Side-chain swaps in an antibody Fv designed against BolA

The starting design was an antibody Fv modelled against BolA, a DNA-binding transcriptional regulator from Pseudomonadota. Every structure and binding outcome described here was computed, and nothing was measured.

Target sequence: MSAADTRPERIRERLIATFSPAVCLVEDESALHAGHAGAASGGGHYRIRLVSNLFEGKNRLNRHRLVYDCLSDLMQQEIHALAIVALAPSEATN

Starting design: VH: EVQLLESGPELVRLGASVKVSCKASGYTFTRLGMYWVKQSHGKSLEWIGYINDRVGFISYNQKFKGKATLTVDKSSSTAFMHLNSLTSEDSAVYYCARYAVKGRSGESEFYWGQGTSVTVSS VL: DIVMTQAAPSVPVTPGESVSISCRSSKSIVLDGGVTLLYWFLQRPGQSPQLLIYRASKRHSGVPDRFSGSGSGTAFTLRISKVEAEDVGVYYCMQSMSTPLTFGGGTKLDVK

Predicted starting complex, target first:
Amino acid sequence: MSAADTRPERIRERLIATFSPAVCLVEDESALHAGHAGAASGGGHYRIRLVSNLFEGKNRLNRHRLVYDCLSDLMQQEIHALAIVALAPSEATN
Amino acid sequence: EVQLLESGPELVRLGASVKVSCKASGYTFTRLGMYWVKQSHGKSLEWIGYINDRVGFISYNQKFKGKATLTVDKSSSTAFMHLNSLTSEDSAVYYCARYAVKGRSGESEFYWGQGTSVTVSS
Amino acid sequence: DIVMTQAAPSVPVTPGESVSISCRSSKSIVLDGGVTLLYWFLQRPGQSPQLLIYRASKRHSGVPDRFSGSGSGTAFTLRISKVEAEDVGVYYCMQSMSTPLTFGGGTKLDVK
């Protein structure tokens, strides 16, 4: 498999090992941002939904920083952009 | 497969300190997330806290703030729990535990150490 | 804190019969989309806890299908059909909805 084919699962595995989440969804949105004529930098666009009790008591900026830190080596070459929803379980109820 | 090996039994004096270790094997070292759980004799399990050295995150049960200090040594893949100012109430079995998710099914797993008995003598 | 209550400290059982163990949470532990953050553990005498059921109803790999979990919201049940001698121990429920993570008081399976 190429690196791009395994990247969503590698991101997911990293997030699970770090945050022990109840919910971890990783979506590759690169096709939505690529355009017909443009070449990307070689990195992808990902949407992450992460529900973990480790986010309790943390504001959005702090939570996003934790996710970026978790993925920092990937952010250099493999991830061009992240859209992050990071919630405590109490925030992910109806 | 993850294996968690805790340090051996401790008999310690009232007012002293003890450091319990939990060595992880079966995965690449640098991302050690570890839960700690207390079980007093004949009583239920109590969550002490969680530490993750990849993102420098520590979370304590408020009940154990000031009593327990969690650390990780990355070079040895070992998590530590330090208990200070020991009283008879601290006599218990202490477990380290790690949560994992397996395969595409998203199956949850909890890997537990064998437990470390701490006995505080008066 | 979310309080987890197992009202029965022990449940008598005759080998070969079925038993149910109850657990209640003081608040809902269900996420949107129906994910229930409830776990069941068995602690056999002299051993560490082991996971039986995750997300209220999913059996952990290697757990016999005579173990099943059910319930929603705040009320949960672990059922053991055709109890065997190896099922002796204390059963704990746990929630991971909020910190601190909390366990029920335990229910000992008391073999006659």

Numbering runs sequentially along each chain, without an antibody numbering scheme, and residues with no chain label belong to the target. The heavy-chain CDR-H2 loop lay against helical residues T18, L54 and L66, while CDR-H3 met I16 and S20. The light-chain CDR-L1 loop covered P89 and A92 and formed a salt bridge with R49, and CDR-L3 hydrogen-bonded to N53 and E56. Each variant was compared with the reference, meaning the best design so far.

Heavy-chain L32H left predicted binding essentially unchanged. The leucine had no steady target contact, whereas the histidine packed against A17. Elsewhere, heavy-chain F57 reached L66, and light-chain D32 gained a hydrogen bond to the N94 backbone but lost its salt bridge with R49. These shifts may have cancelled out, and the starting design remained the reference.

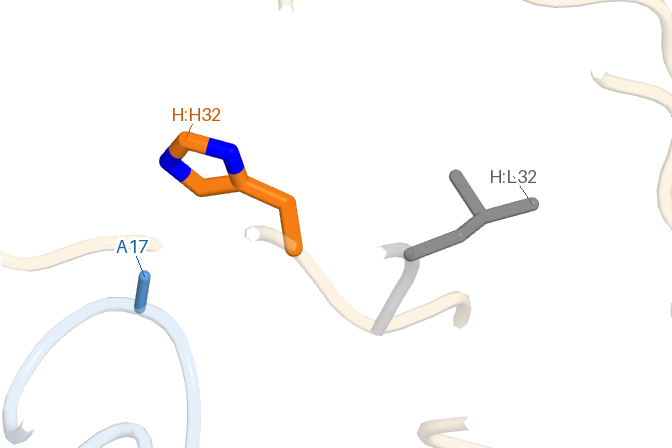
Heavy-chain L32H beside A17, with the old side chain in gray, the new one in orange and target residues in blue. Throughout, dashed lines are the polar contacts of just the one model drawn; the text counts only contacts that most of the models share.

Heavy-chain Y50H was predicted to impair binding and was dropped. The tyrosine had packed against L54, and with histidine the complex could not be modelled reliably. A smaller, more polar ring probably covered that leucine less well.

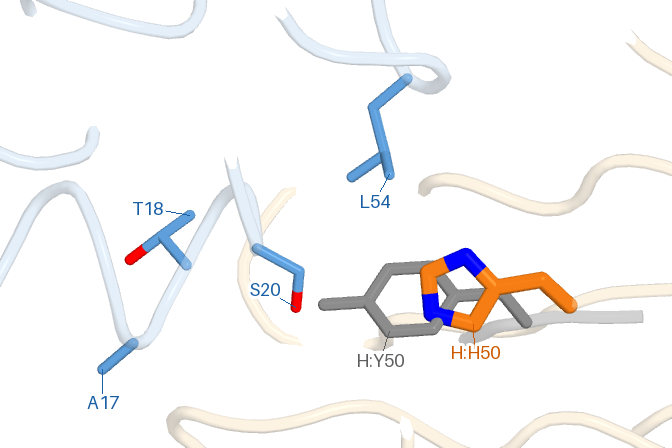
Heavy-chain Y50H with target A17, T18, S20 and L54.

Heavy-chain N52Y+R54F+F57D with light-chain V30Y made predicted binding much weaker, and no dependable pose emerged. In the reference, heavy-chain N52 hydrogen-bonded to the T18 backbone, heavy-chain R54 to the C70 backbone, and heavy-chain F57 packed against L54 and K58. Light-chain V30 only grazed T93. Losing those hydrogen bonds or putting a carboxylate beside L54 could each have been costly, but the effects could not be separated.

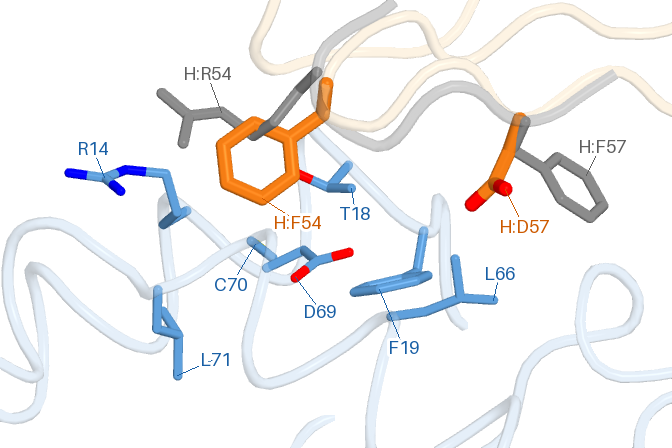
Heavy-chain R54F+F57D laid onto the reference pose near R14, T18, L66 and C70.

Light-chain D32N+S98G was inferior by the score, with an uncertain binding position. The aspartate had paired with R49 and made a backbone hydrogen bond with A92, while the serine only brushed N53 and E56. Asparagine keeps the shape of aspartate without its charge, so a lost salt bridge was a plausible cause, although glycine could also have loosened CDR-L3.

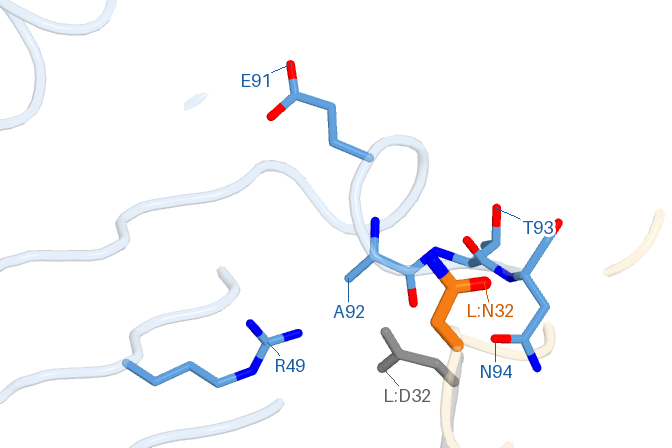
Light-chain D32N laid onto the reference pose beside R49, A92 and T93.

Light-chain L101I was predicted to be harmless but brought no gain, so it was not kept. Both isomers made only glancing contact with N53, which may explain why branching mattered little. Heavy-chain R54 lost its packing on T18, and light-chain T99 its packing on E56, without evident cost.

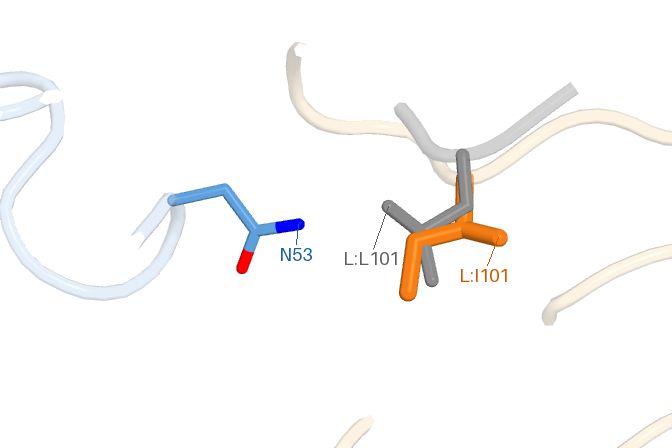
Light-chain L101I next to target N53.

With heavy-chain F57H, predicted binding was sharply reduced. The phenylalanine had rested against L54 and K58, and the histidine variant could not be placed with confidence. Because this swap came alone, it suggested that the patch favored a nonpolar ring, and that aromatic character by itself was insufficient.

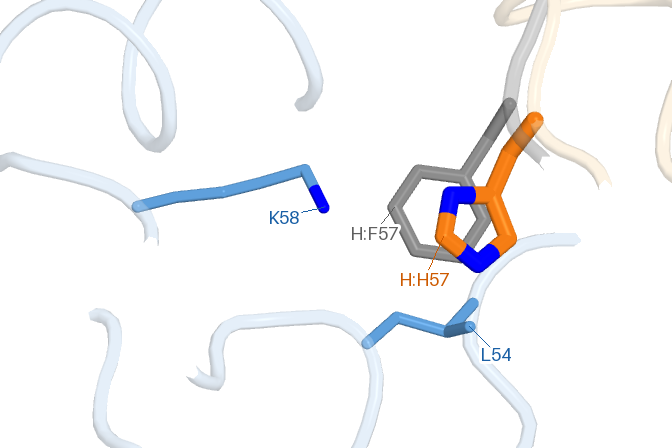
Heavy-chain F57H with target L54 and K58.

Heavy-chain F110W with light-chain D32E was predicted to improve binding, and this variant became the reference. The glutamate preserved the R49 salt bridge and the backbone hydrogen bond with A92, though it no longer packed on T93. Neither aromatic residue at heavy-chain 110 touched the target steadily. Heavy-chain N52 gained a hydrogen bond to the A17 backbone, while heavy-chain R54 lost its packing on T18 and light-chain L31 its packing on V51. The longer acid may have reached R49 more comfortably, or tryptophan may have supported CDR-H3; neither swap was tried alone.

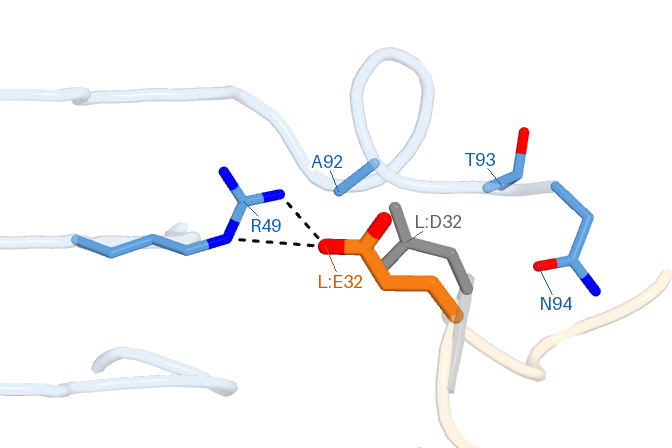
Light-chain D32E with target R49, A92, T93 and N94.

Heavy-chain V55L gave weaker predicted binding and no reliable pose. In the reference, the valine nestled among T18, L66, D69 and C70. Leucine is also hydrophobic but extends farther, so this spot probably selected for size and shape as well as polarity.

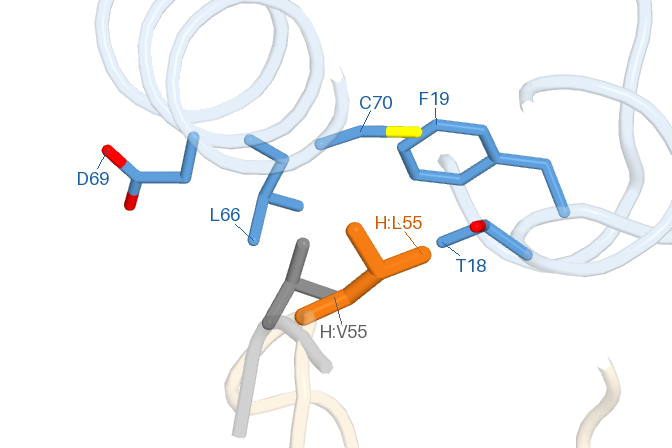
Heavy-chain V55L laid onto the reference pose among T18, F19, L66, D69 and C70.

Heavy-chain N52D with light-chain L31R was predicted to be very harmful, and the arrangement of the complex became unclear. The asparagine had hydrogen-bonded to the backbone of A17 and T18, and the leucine had packed on P89. Aspartate cannot donate a side-chain hydrogen bond to a backbone carbonyl, and arginine would bring charge to a nonpolar contact. Either could have explained the loss.

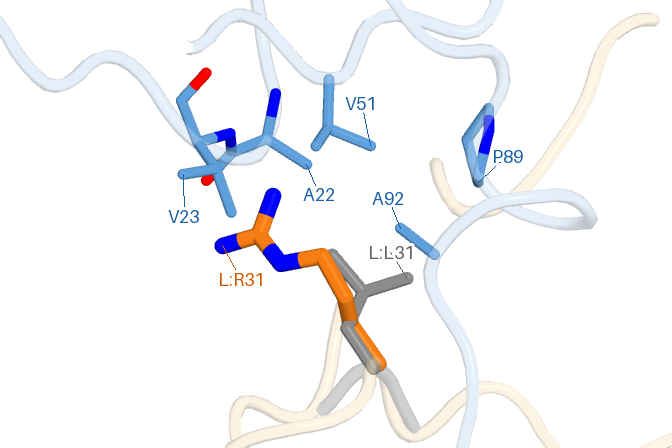
Light-chain L31R laid onto the reference pose near V51, P89 and A92.

Light-chain S96E+S98D was far inferior by the score and yielded no trustworthy pose. Light-chain S96 had hydrogen-bonded to N53 through its backbone, and light-chain S98 lay at the edge of N53 and E56. The added acids may have been repelled by E56, or the longer glutamate may have crowded the loop away from N53.

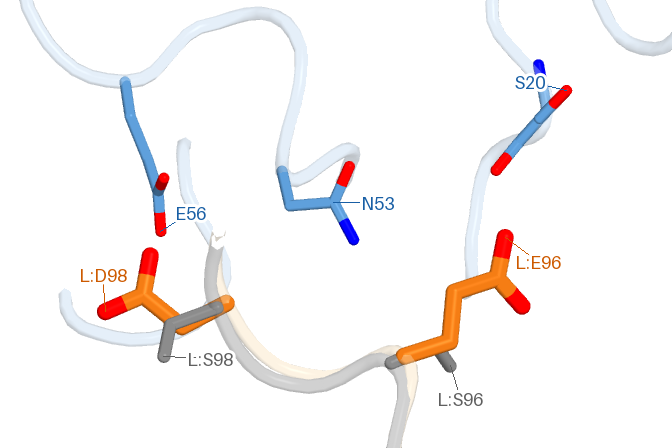
Light-chain S96E+S98D laid onto the reference pose with S20, N53 and E56.

For heavy-chain G33S+R54F, predicted binding was greatly reduced, and the Fv had no well-defined placement. The glycine had no steady target contact, while the arginine packed against R14 and C70. Replacing an arginine so near the like charge of R14 might look attractive, yet both variants carrying heavy-chain R54F fared badly. Each included other swaps, however, and here serine could have strained a backbone suited to glycine.

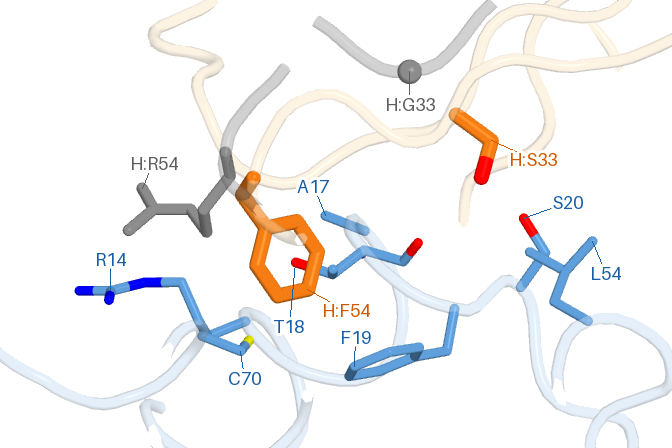
Heavy-chain G33S+R54F laid onto the reference pose near R14, A17, T18 and C70.

Light-chain L31I gave stronger predicted binding and was carried forward. Leucine and isoleucine both packed against P89, so the contacts did not explain the gain. Branching closer to the backbone may have fitted the proline better or steadied CDR-L1.

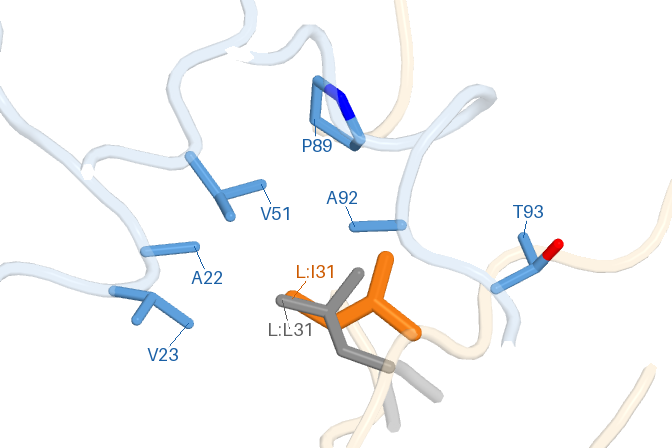
Light-chain L31I with target V23, V51, P89 and A92.

Light-chain V35I was predicted to be helpful and also entered the reference. Valine had made no steady contact, whereas isoleucine just reached the strand residues A22 and V23. The extra carbon probably filled a little space at the rim while preserving valine's branching.

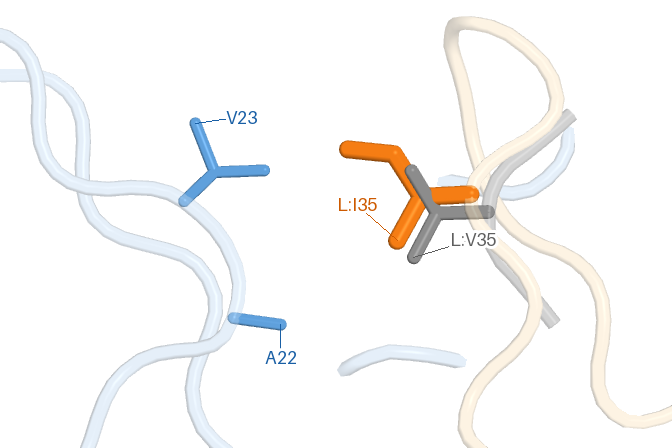
Light-chain V35I beside target A22 and V23.

Heavy-chain G56P+G103S with light-chain K58N+L101F was superior by the score, and all four swaps were kept. Neither glycine had engaged the target steadily. Now the proline's backbone hydrogen-bonded to target K58, and the serine packed on E13 and I16 while its backbone hydrogen-bonded to R12. The phenylalanine packed against N53, which leucine had only skimmed, and light-chain position 58 still had no steady contact.

Heavy-chain V55 also gained packing on L54, heavy-chain V101 on S20, and light-chain I31 on A92. In exchange, heavy-chain Y35 lost its hydrogen bond to S20, and heavy-chain Y50 and N52 lost theirs to the T18 backbone. Replacing flexible glycines may have settled the loops into a broader fit, but no single swap could be credited.

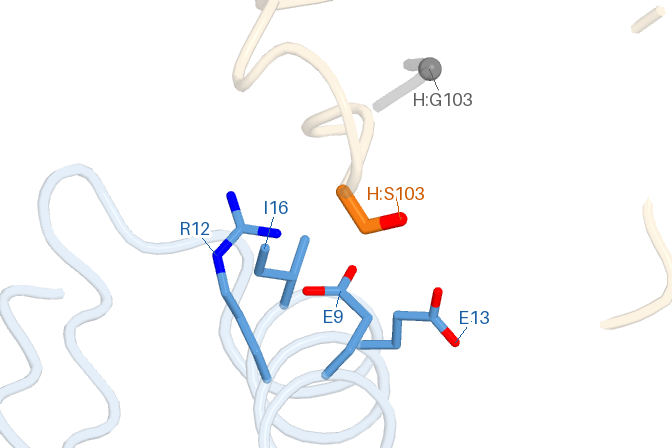
Heavy-chain G103S with E9, R12, E13 and I16, the old binder laid onto the new pose.

Heavy-chain Y99R with light-chain F101I was predicted to impair binding severely, leaving the pose unresolved. The tyrosine had packed on S20 and the phenylalanine on N53. Isoleucine at light-chain 101 had been tolerated earlier, which cast suspicion on the charged arginine. That comparison was against leucine in a different design, though, so losing the phenylalanine could also have mattered.

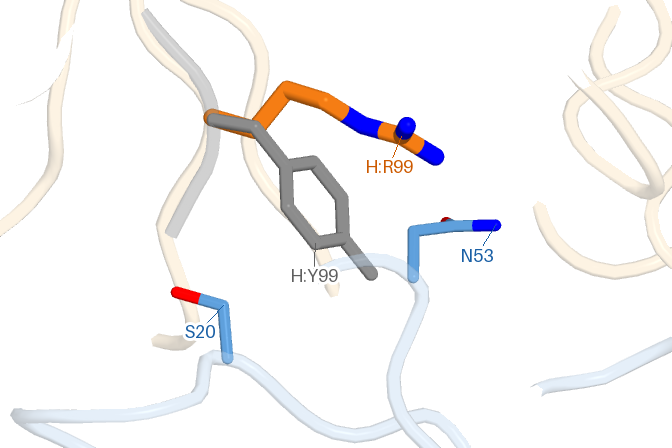
Heavy-chain Y99R laid onto the reference pose with S20 and N53.

Heavy-chain L32V+F57Y with light-chain I31F+I35S produced far weaker predicted binding and no convincing complex. In the reference, heavy-chain L32 grazed A17, heavy-chain F57 packed on L54, light-chain I31 covered P89 and A92, and light-chain I35 lightly met A22 and V23. The variant replaced both isoleucines that had helped individually, one with a bulky ring and one with a small polar group, and it added a hydroxyl near L54. Any of these could have contributed.

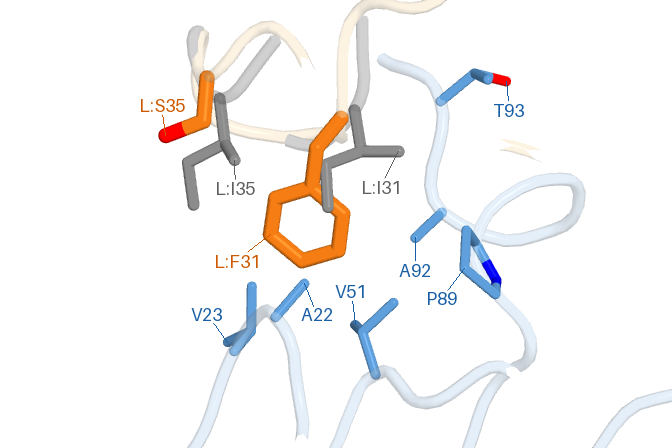
Light-chain I31F+I35S laid onto the reference pose near A22, V23, P89 and A92.

The best design overall therefore carried heavy-chain G56P+G103S+F110W and light-chain L31I+D32E+V35I+K58N+L101F. It was far superior to the start by the score, and its interface was predicted with confidence.

Final design: VH: EVQLLESGPELVRLGASVKVSCKASGYTFTRLGMYWVKQSHGKSLEWIGYINDRVPFISYNQKFKGKATLTVDKSSSTAFMHLNSLTSEDSAVYYCARYAVKSRSGESEWYWGQGTSVTVSS VL: DIVMTQAAPSVPVTPGESVSISCRSSKSIVIEGGITLLYWFLQRPGQSPQLLIYRASNRHSGVPDRFSGSGSGTAFTLRISKVEAEDVGVYYCMQSMSTPFTFGGGTKLDVK

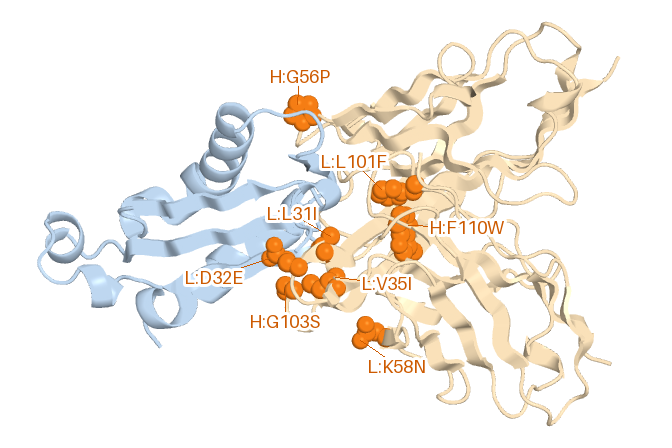
The whole final complex, with the target in pale blue, the binder in pale orange and side chains that differ from the start as orange spheres.

For this target, the predictions favored nonpolar cover of L54 and its neighbors T18, F19 and L66, supplied by heavy-chain Y50, a compact V55 and F57. They also favored isoleucine at light-chain 31 over P89 and A92, and at light-chain 35 near A22 and V23. Evidence from combined swaps supported an acid at light-chain 32 facing R49, aromatic rings at heavy-chain 99 and light-chain 101 against S20 and N53, and heavy-chain P56 and S103 making backbone hydrogen bonds to K58 and R12. Heavy-chain V101 on I16 and light-chain S96 and T99 on N53 and E56 helped complete the modelled interface.

The clearest things to avoid were histidine at heavy-chain 50 or 57 and leucine at heavy-chain 55. Less certainly, the predictions argued against extra acids near E56, charge or a bulky ring at light-chain 31, arginine at heavy-chain 99, and replacing heavy-chain N52 or R54.